# Nanobody mutants against an Rrf2 family regulator

The target is an Rrf2 family transcriptional regulator from Enterobacteriaceae.

Target sequence: MMKDNSGSQRASVAVMVMIKFVKQYTGKPISLRQLSKETVSLSYLEQIFRYLRESSLVKATRGPGGGYIPTKENYSVGDIVRAMKCSGLYTQHVILAALDNISLTSLQEDTNYQLSAIE

Starting nanobody, numbered sequentially along the chain: QVKLEESGGGSVQTGGSLRLTCAASGRTFSLLNMGWFRQAPGKEREFVSGITAGDGSTGYADSVKGRFTISRDNAKNTVDLQMNSLKPEDTAIYYCAALLVAFTGGAVILREYWGQGTQVTVSS

The two are predicted to dock like this:
């Protein structure tokens, strides 16, 4: 493999995290500690949410009951990929347009892809 | 694992044509967004062309529009880059790249794969 792009792994995890985040959101902020129970370590979530916050995909709230809230009602895979600062094919207009057509809501409903076909 | 193999590189005179082919291994070809990048000596790698997995939408760098054509053949698991009206500035190592987008329950797989590259040399 000529290049290993750590952006791809971060983007894959971030999509999964955001699916769980929007699924758990009921109108009240969600803490990263709460989210880590069903996703990845707290420290990795802090890294992902820093990127998401910098891209305005989530908003931090302070004080009692603080945490994160979404800034959009619907997210695409393209939104997440842009926020994760990926390189290579991820930066190309035609590829990002295709990723923009994949909503996180549709991923929650479509589970038919088989992992065995990937590897 | 996806593996990519480029072929069709070589030497040609200005104004000539070459056709590059990228063969992808594995059963996931229909999920691969494919593209070509190139890198000339002393320069950064740059995007040349791409084609999406779904509807086959294509994109091109401004420097190659109208001269290069990307196409895919899902039956052969290949992506081709037809390069016409070649110029010395097109001299580079051309790399095939693939972005796998696959879904499972509550997860997505995003994986990027790269070929080893094939040399294209355009003489004046």
């Amino acid at each position: 493999m000529m290049k290993d792009n750590s952006g791809s792994q971060r983007a894959s995890v971030a999509v999964m995290v955001m699916i769980k985040f929007v699924k758990q959101y009921t109108g009240k902020p969600i803490s990263l500690r709460q989210l880590s129970k069903e996703t990845v370590s707290l420290s990795y979530l802090e890294q992902i949410f820093r990127y998401l916050r910098e891209s305005s995909l989530v908003k931090a709230t302070r004080g009692p009951g603080g945490g994160y809230i979404p800034t959009k009602e619907n997210y695409s895979v393209g939104d997440i990929v842009r926020a994760m600062k990926c390189s290579g094919l991820y930066t190309q207009h035609v590829i990002l347009a295709a990723l923009d057509n994949i909503s996180l809501t549709s991923l929650q409903e479509d589970t038919n892809y088989q992992l065995s076909a990937i590897e | 694992q996806v593996k990519l193999e480029e072929s069709g590189g070589g030497s040609v005179q200005t104004g000539g044509s070459l056709r590059l082919t990228c063969a992808a291994s594995g059963r996931t070809f229909s999920l691969l967004n494919m593209g070509w990048f190139r890198q000339a000596p002393g320069k950064e790698r740059e995007f040349v062309s791409g084609i999406t997995a779904g509807d086959g939408s294509t994109g091109y760098a401004d420097s190659v529009k109208g001269r290069f054509t990307i196409s895919r053949d899902n039956a052969k698991n290949t992506v081709d880059l037809q390069m016409n009206s070649l110029k010395p500035e097109d001299t580079a190592i051309y790399y095939c790249a693939a972005l796998l987008v696959a879904f499972t329950g509550g997860a997505v797989i995003l994986r990027e794969y790269w070929g080893q590259g094939t040399q294209v040399t355009v003489s004046s």

All structures and changes in binding described here are computational predictions, with no measurements to confirm them.

## Val108Tyr

Val108, in the binder's CDR3, rests against Val15 on a target helix. Replacing it with tyrosine is predicted to weaken binding greatly. The mutant has no reliable modelled pose, so its contacts can't be read, but the aromatic ring is probably too large for the space. Valine stays.

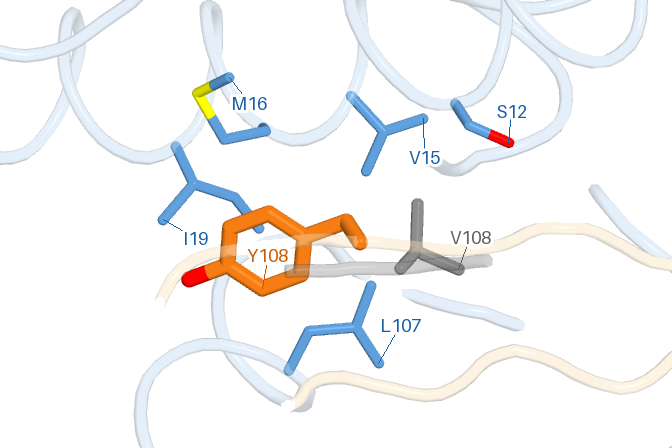
Val108Tyr near target Val15, Met16 and Leu107, with the old side chain gray, the new one orange and target residues blue. Here and below, any dashes link polar atoms that lie close in one sampled model; the text counts only contacts that most of the models share.

## Gly50Lys

Gly50 in CDR2 only grazes target Val94. With lysine here, the design ranks about the same. The new side chain brushes target Val94 and Ala98, and the pose shifts: binder Leu31 reaches target Asn112 and Leu115, while binder Asn33 leaves target Ile95. These gains and losses may cancel, and glycine is kept.

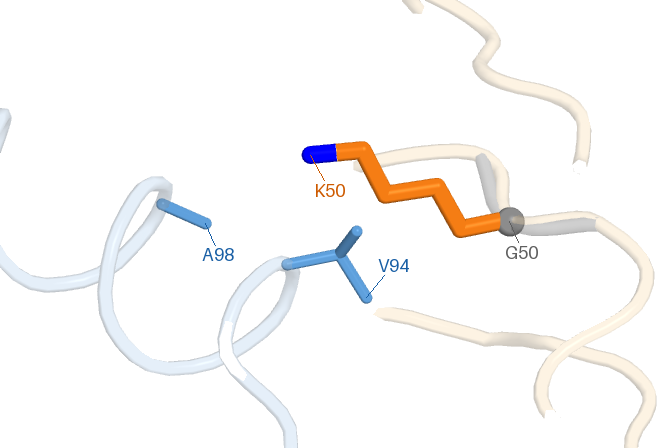
Gly50Lys beside target Val94 and Ala98, with the old binder laid onto the new pose.

## Ile109Asp

Ile109 in CDR3 makes light contact with target Ser12 and Leu115. The calculation strongly disfavors aspartate, so isoleucine remains. Asp109 retains only the slight touch on Ser12. That small loss hardly explains the result; a charge among hydrophobic neighbors may be costly, or the isoleucine may support the loop's shape.

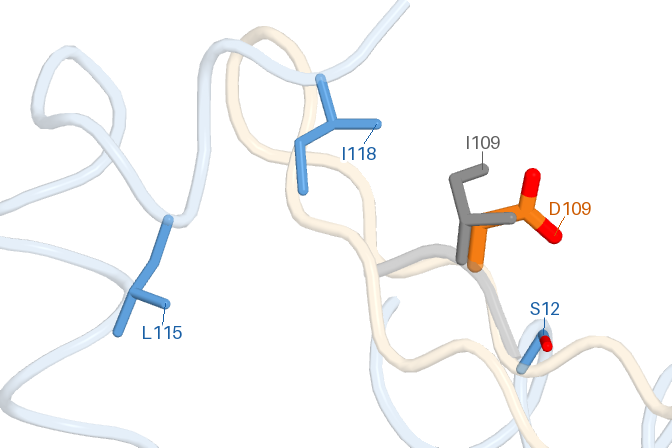
Ile109Asp with target Ser12, Leu115 and Ile118.

## Gly106His

Gly106, also in CDR3, skims target Ile19 and Leu107. Histidine has a neutral predicted effect and is not adopted. It skims target Met16 and Ile19 instead, suggesting that there is room for a side chain here but little for this one to grip.

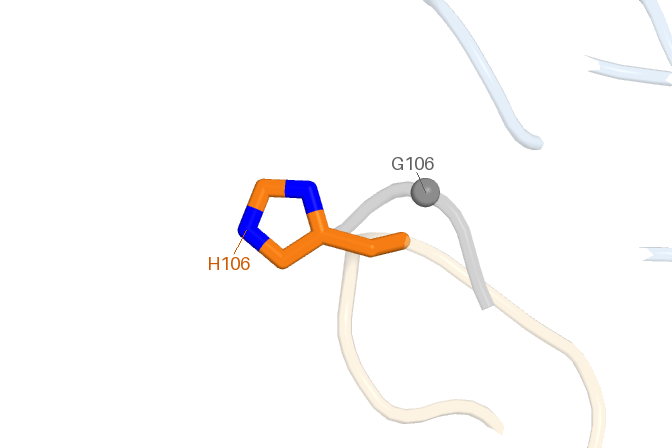
Gly106His, with no target residue close enough to be drawn.

## Leu31Arg

Leu31 in CDR1 has no consistent contact with the target. Arginine is expected to help, and this mutant becomes the best design so far. Arg31 hydrogen-bonds to the backbone of Gln114 in a target loop, likely because it has both the reach and the donor groups that leucine lacks.

CDR3 also resettles. Binder Val108 adds target Met16 and Leu107, while binder Phe103 trades its packing against target Ile102 and Tyr113 for Gln108.

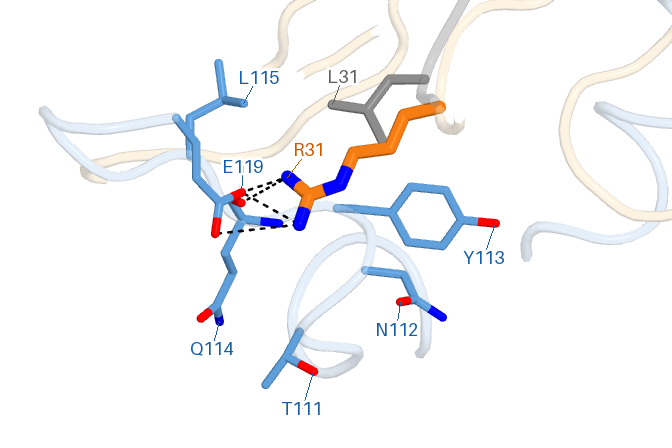
Leu31Arg with target Asn112, Gln114 and Leu115.

## Arg31Ile

This mutation puts isoleucine in place of the arginine bonded to the backbone of target Gln114. The mutant ranks far lower, so arginine stays. Like the original leucine, Ile31 finds no lasting partner. The pose shifts, and the contacts with target Gln108 and Met16 that came with arginine disappear. A hydrophobic side chain seems unable to replace the polar anchor.

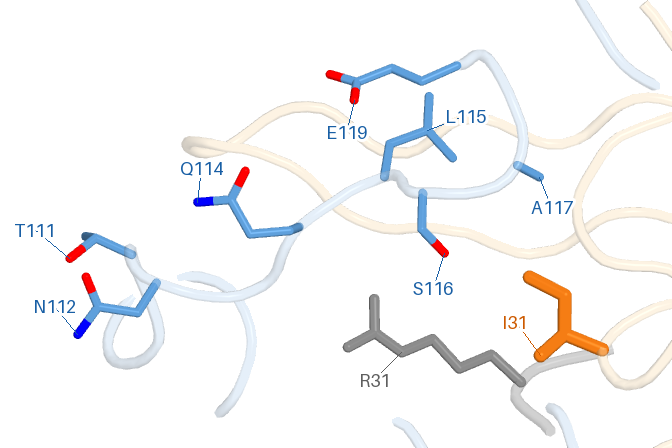
Arg31Ile with target Asn112, Gln114 and Leu115.

## Glu112Pro

The binder's Glu112, in CDR3, hydrogen-bonds to target Ser6 and the Leu89 backbone, and lies against Tyr90. The predicted effect of proline is strongly negative, and glutamate is retained. Pro112 has only faint contact with target Leu89 and Tyr90. Losing the hydrogen bonds is the likely cost, and proline's ring may also strain the loop.

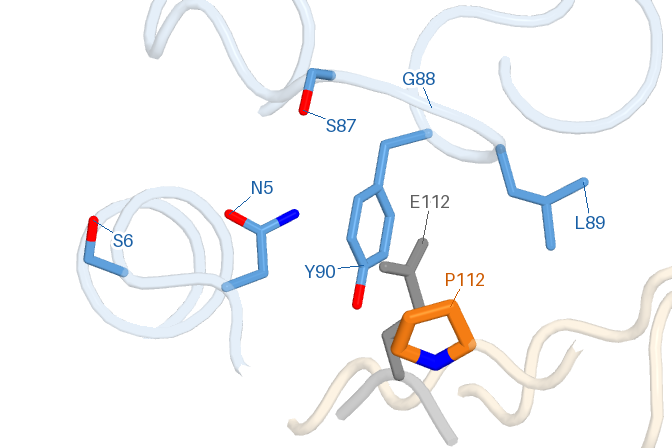
Glu112Pro with target Ser6, Leu89 and Tyr90.

## Ala97Ser

Ala97, at the base of CDR3, lightly touches target Leu89. Serine is expected to hurt and is dropped. It sits more firmly against Leu89, but the pose moves: binder Thr52 loses target Ala98, and binder Phe103 loses target Gln108 and its backbone hydrogen bond with Tyr113, though it regains Ile102. A hydroxyl pressed against leucine is probably a poor match.

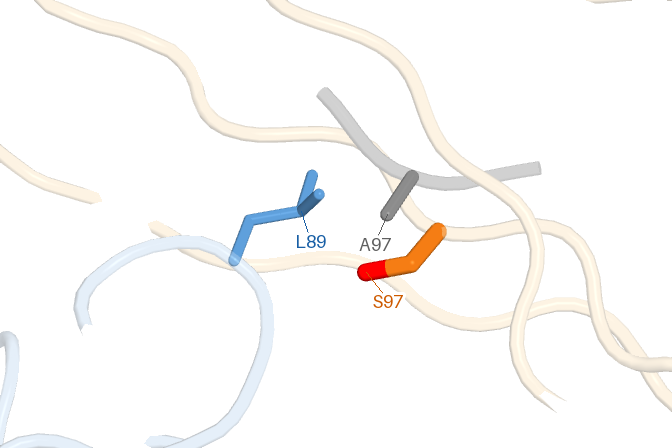
Ala97Ser beside target Leu89.

## Leu110Phe

Leu110 in CDR3 nestles against target Ala11, Ser12 and Val77, and its backbone hydrogen-bonds to Ser12. Phenylalanine is predicted to weaken binding sharply, so leucine stays.

The ring keeps those contacts and adds target Ser8, Val81, Tyr90 and Leu99. However, the pose shifts, and binder Thr52 and Phe103 lose the same contacts as with Ala97Ser. The larger side chain seems to fit only by displacing the rest of the binder.

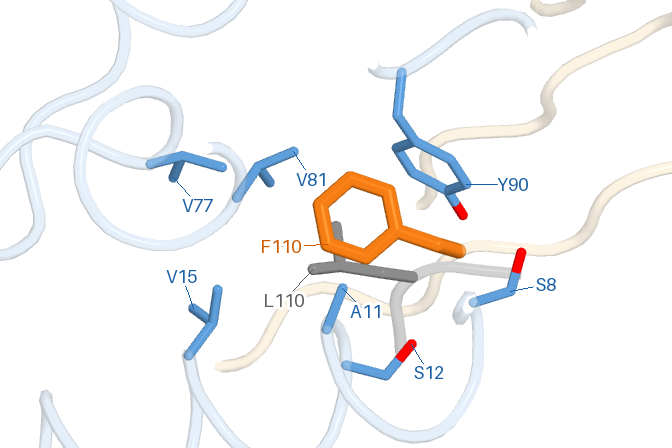
Leu110Phe among target Ala11, Ser12, Val77, Val81 and Tyr90.

## Leu99Ile

The binder's Leu99, in CDR3, leans on target Tyr90. Isoleucine is favored by the calculation and joins Arg31 in the best design so far. Ile99 contacts target Leu89 as well as Tyr90, and nearby binder Val101 picks up target Ile102. Branching closer to the backbone probably suits this hydrophobic surface better without adding volume.

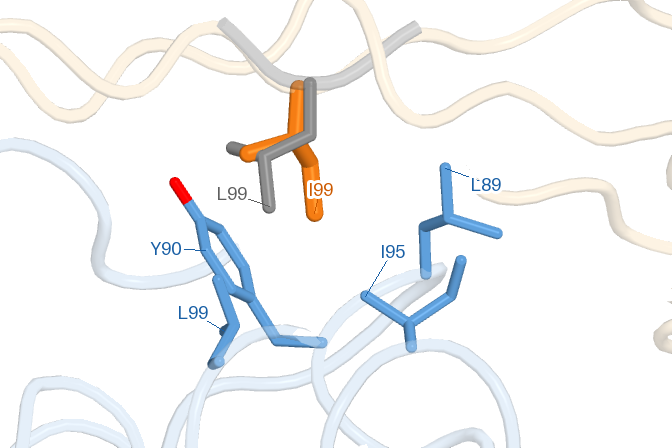
Leu99Ile with target Leu89, Tyr90, Ile95 and Leu99.

## Val108Ile

Binder Val108 now sits against target Val15, Met16 and Leu107. With isoleucine, the design ranks lower, and valine is kept. Ile108 holds the same partners and adds target Ile19, while binder Arg27 gains target Glu119. The contacts alone don't explain the drop, but the extra carbon may crowd a site that valine already fills.

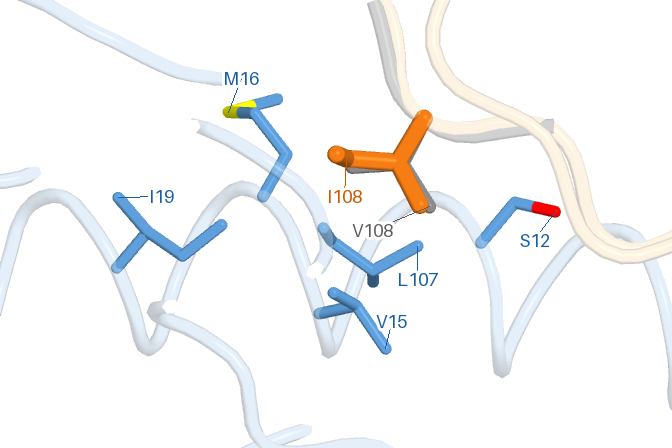
Val108Ile with target Val15, Met16, Ile19 and Leu107.

## Ser57Phe

Ser57 in CDR2 just reaches target Val94. The calculation comes out heavily against phenylalanine, which is discarded. The ring makes no more than the same glancing contact. Elsewhere, binder Leu110 loses target Val77, while the binder gains contacts with target Glu119 and Ile19. These changes offer no clear explanation for so large an effect.

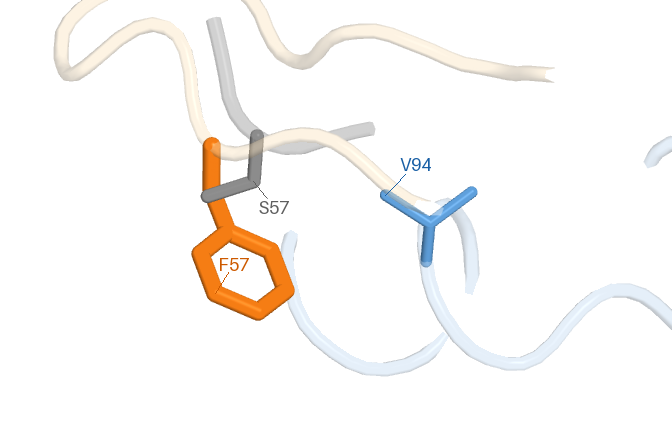
Ser57Phe beside target Val94.

## Val108Leu

Leucine now replaces the binder valine that contacts target Val15, Met16 and Leu107. It is expected to hurt badly, and valine again remains. As with tyrosine, no dependable pose emerges. All the larger residues tried here rank below valine, which suggests a tight size limit. Isoleucine may suffer least because it shares valine's branching.

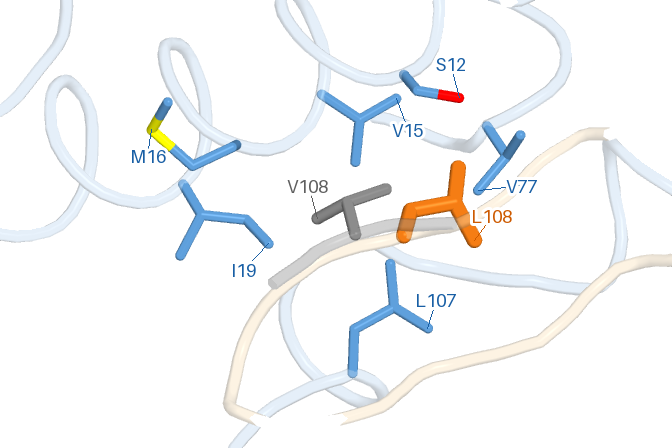
Val108Leu with target Val15, Met16, Ile19 and Leu107.

## Asn33Met

Asn33 in CDR1 lies against target Ile95. Methionine is predicted to strengthen binding and is carried forward with Arg31 and Ile99. Met33 spans target Ile95, Ala98 and Leu99, a nonpolar helix face that should suit a flexible hydrophobic chain better than an amide. The model also gains a hydrogen bond from the binder's Val108 backbone to target Ser12, and shows binder Arg31 bonded to the target's Gln114 backbone.

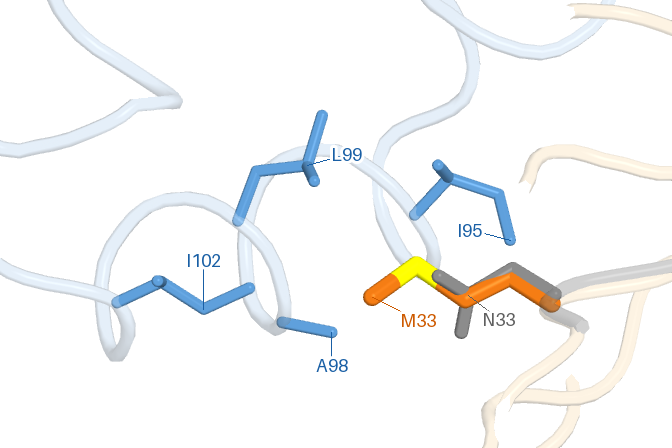
Asn33Met with target Ile95, Ala98, Leu99 and Ile102.

## Thr52Asp

Thr52 in CDR2 contacts target Val94 and Ala98 on that same helix. Aspartate ranks much lower, so threonine stays. Asp52 makes no sustained contact, and the bond between binder Val108 and target Ser12 is lost. This nonpolar patch likely accommodates threonine's methyl group but offers nothing to a carboxylate.

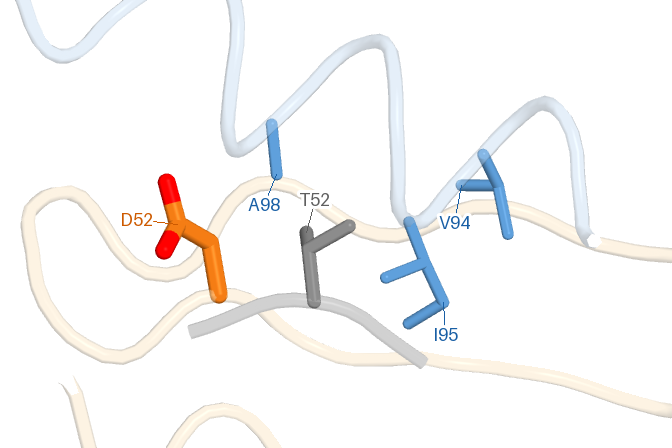
Thr52Asp with target Val94, Ile95 and Ala98.

## Thr58Pro

Thr58 in CDR2 has a marginal contact with target Val94. The predicted effect of proline is negative, and it is not kept. The contact stays marginal, but the distant bond between binder Val108 and target Ser12 disappears. Proline may disturb the CDR2 backbone, though the local contacts don't establish a cause.

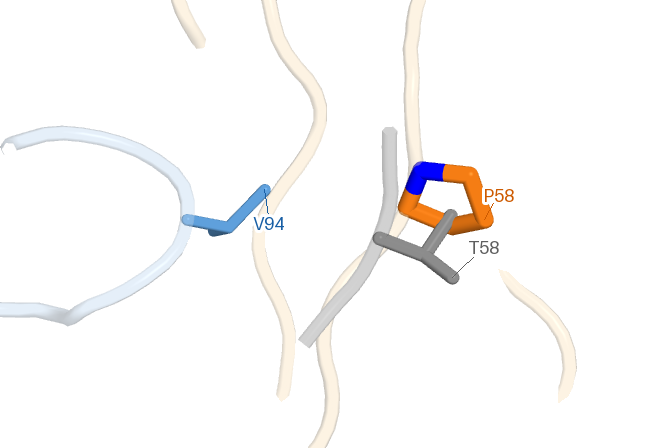
Thr58Pro beside target Val94.

## Leu31Arg+Asn33Met+Leu99Ile

The best design overall combines these mutations. It is predicted to bind far more strongly than the starting nanobody, and its interface is modelled with confidence.

Final sequence: QVKLEESGGGSVQTGGSLRLTCAASGRTFSRLMMGWFRQAPGKEREFVSGITAGDGSTGYADSVKGRFTISRDNAKNTVDLQMNSLKPEDTAIYYCAAILVAFTGGAVILREYWGQGTQVTVSS

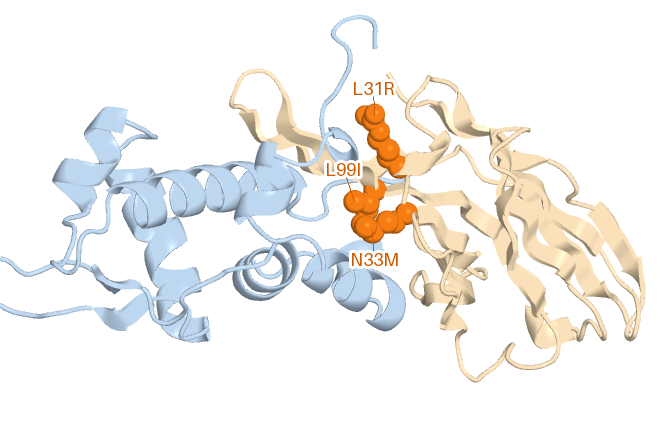
The final complex, with the target pale blue, the binder pale orange and the side chains that differ from the start as orange spheres.

## What this target wants from a binder

The predictions favor closely fitted hydrophobic side chains on the target's helices. In the binder, that means methionine at 33 against target Ile95, Ala98 and Leu99, isoleucine at 99 against target Leu89 and Tyr90, and threonine at 52 against target Val94 and Ala98. Binder Val108 and Leu110 cover the helix bearing target Ser12 and Val15, and both bond to Ser12 through their backbones.

Polar residues are favored where they find hydrogen-bond partners. Binder Arg31 reaches the backbone of target Asn112 and Gln114, and binder Glu112 engages target Ser6 and the Leu89 backbone. Binder Phe103 and the framework's Phe37 and Phe47 also contact the target, but their importance is untested.

The calculations argue against extra bulk at binder positions 57, 108 and 110, aspartate at 52 or 109, serine at 97, isoleucine at 31, and proline at 58 or 112. Lysine at 50 and histidine at 106 make little predicted difference. Added contacts are not enough on their own: the favored mutations supply a missing partner or improve the fit while leaving the overall pose in place.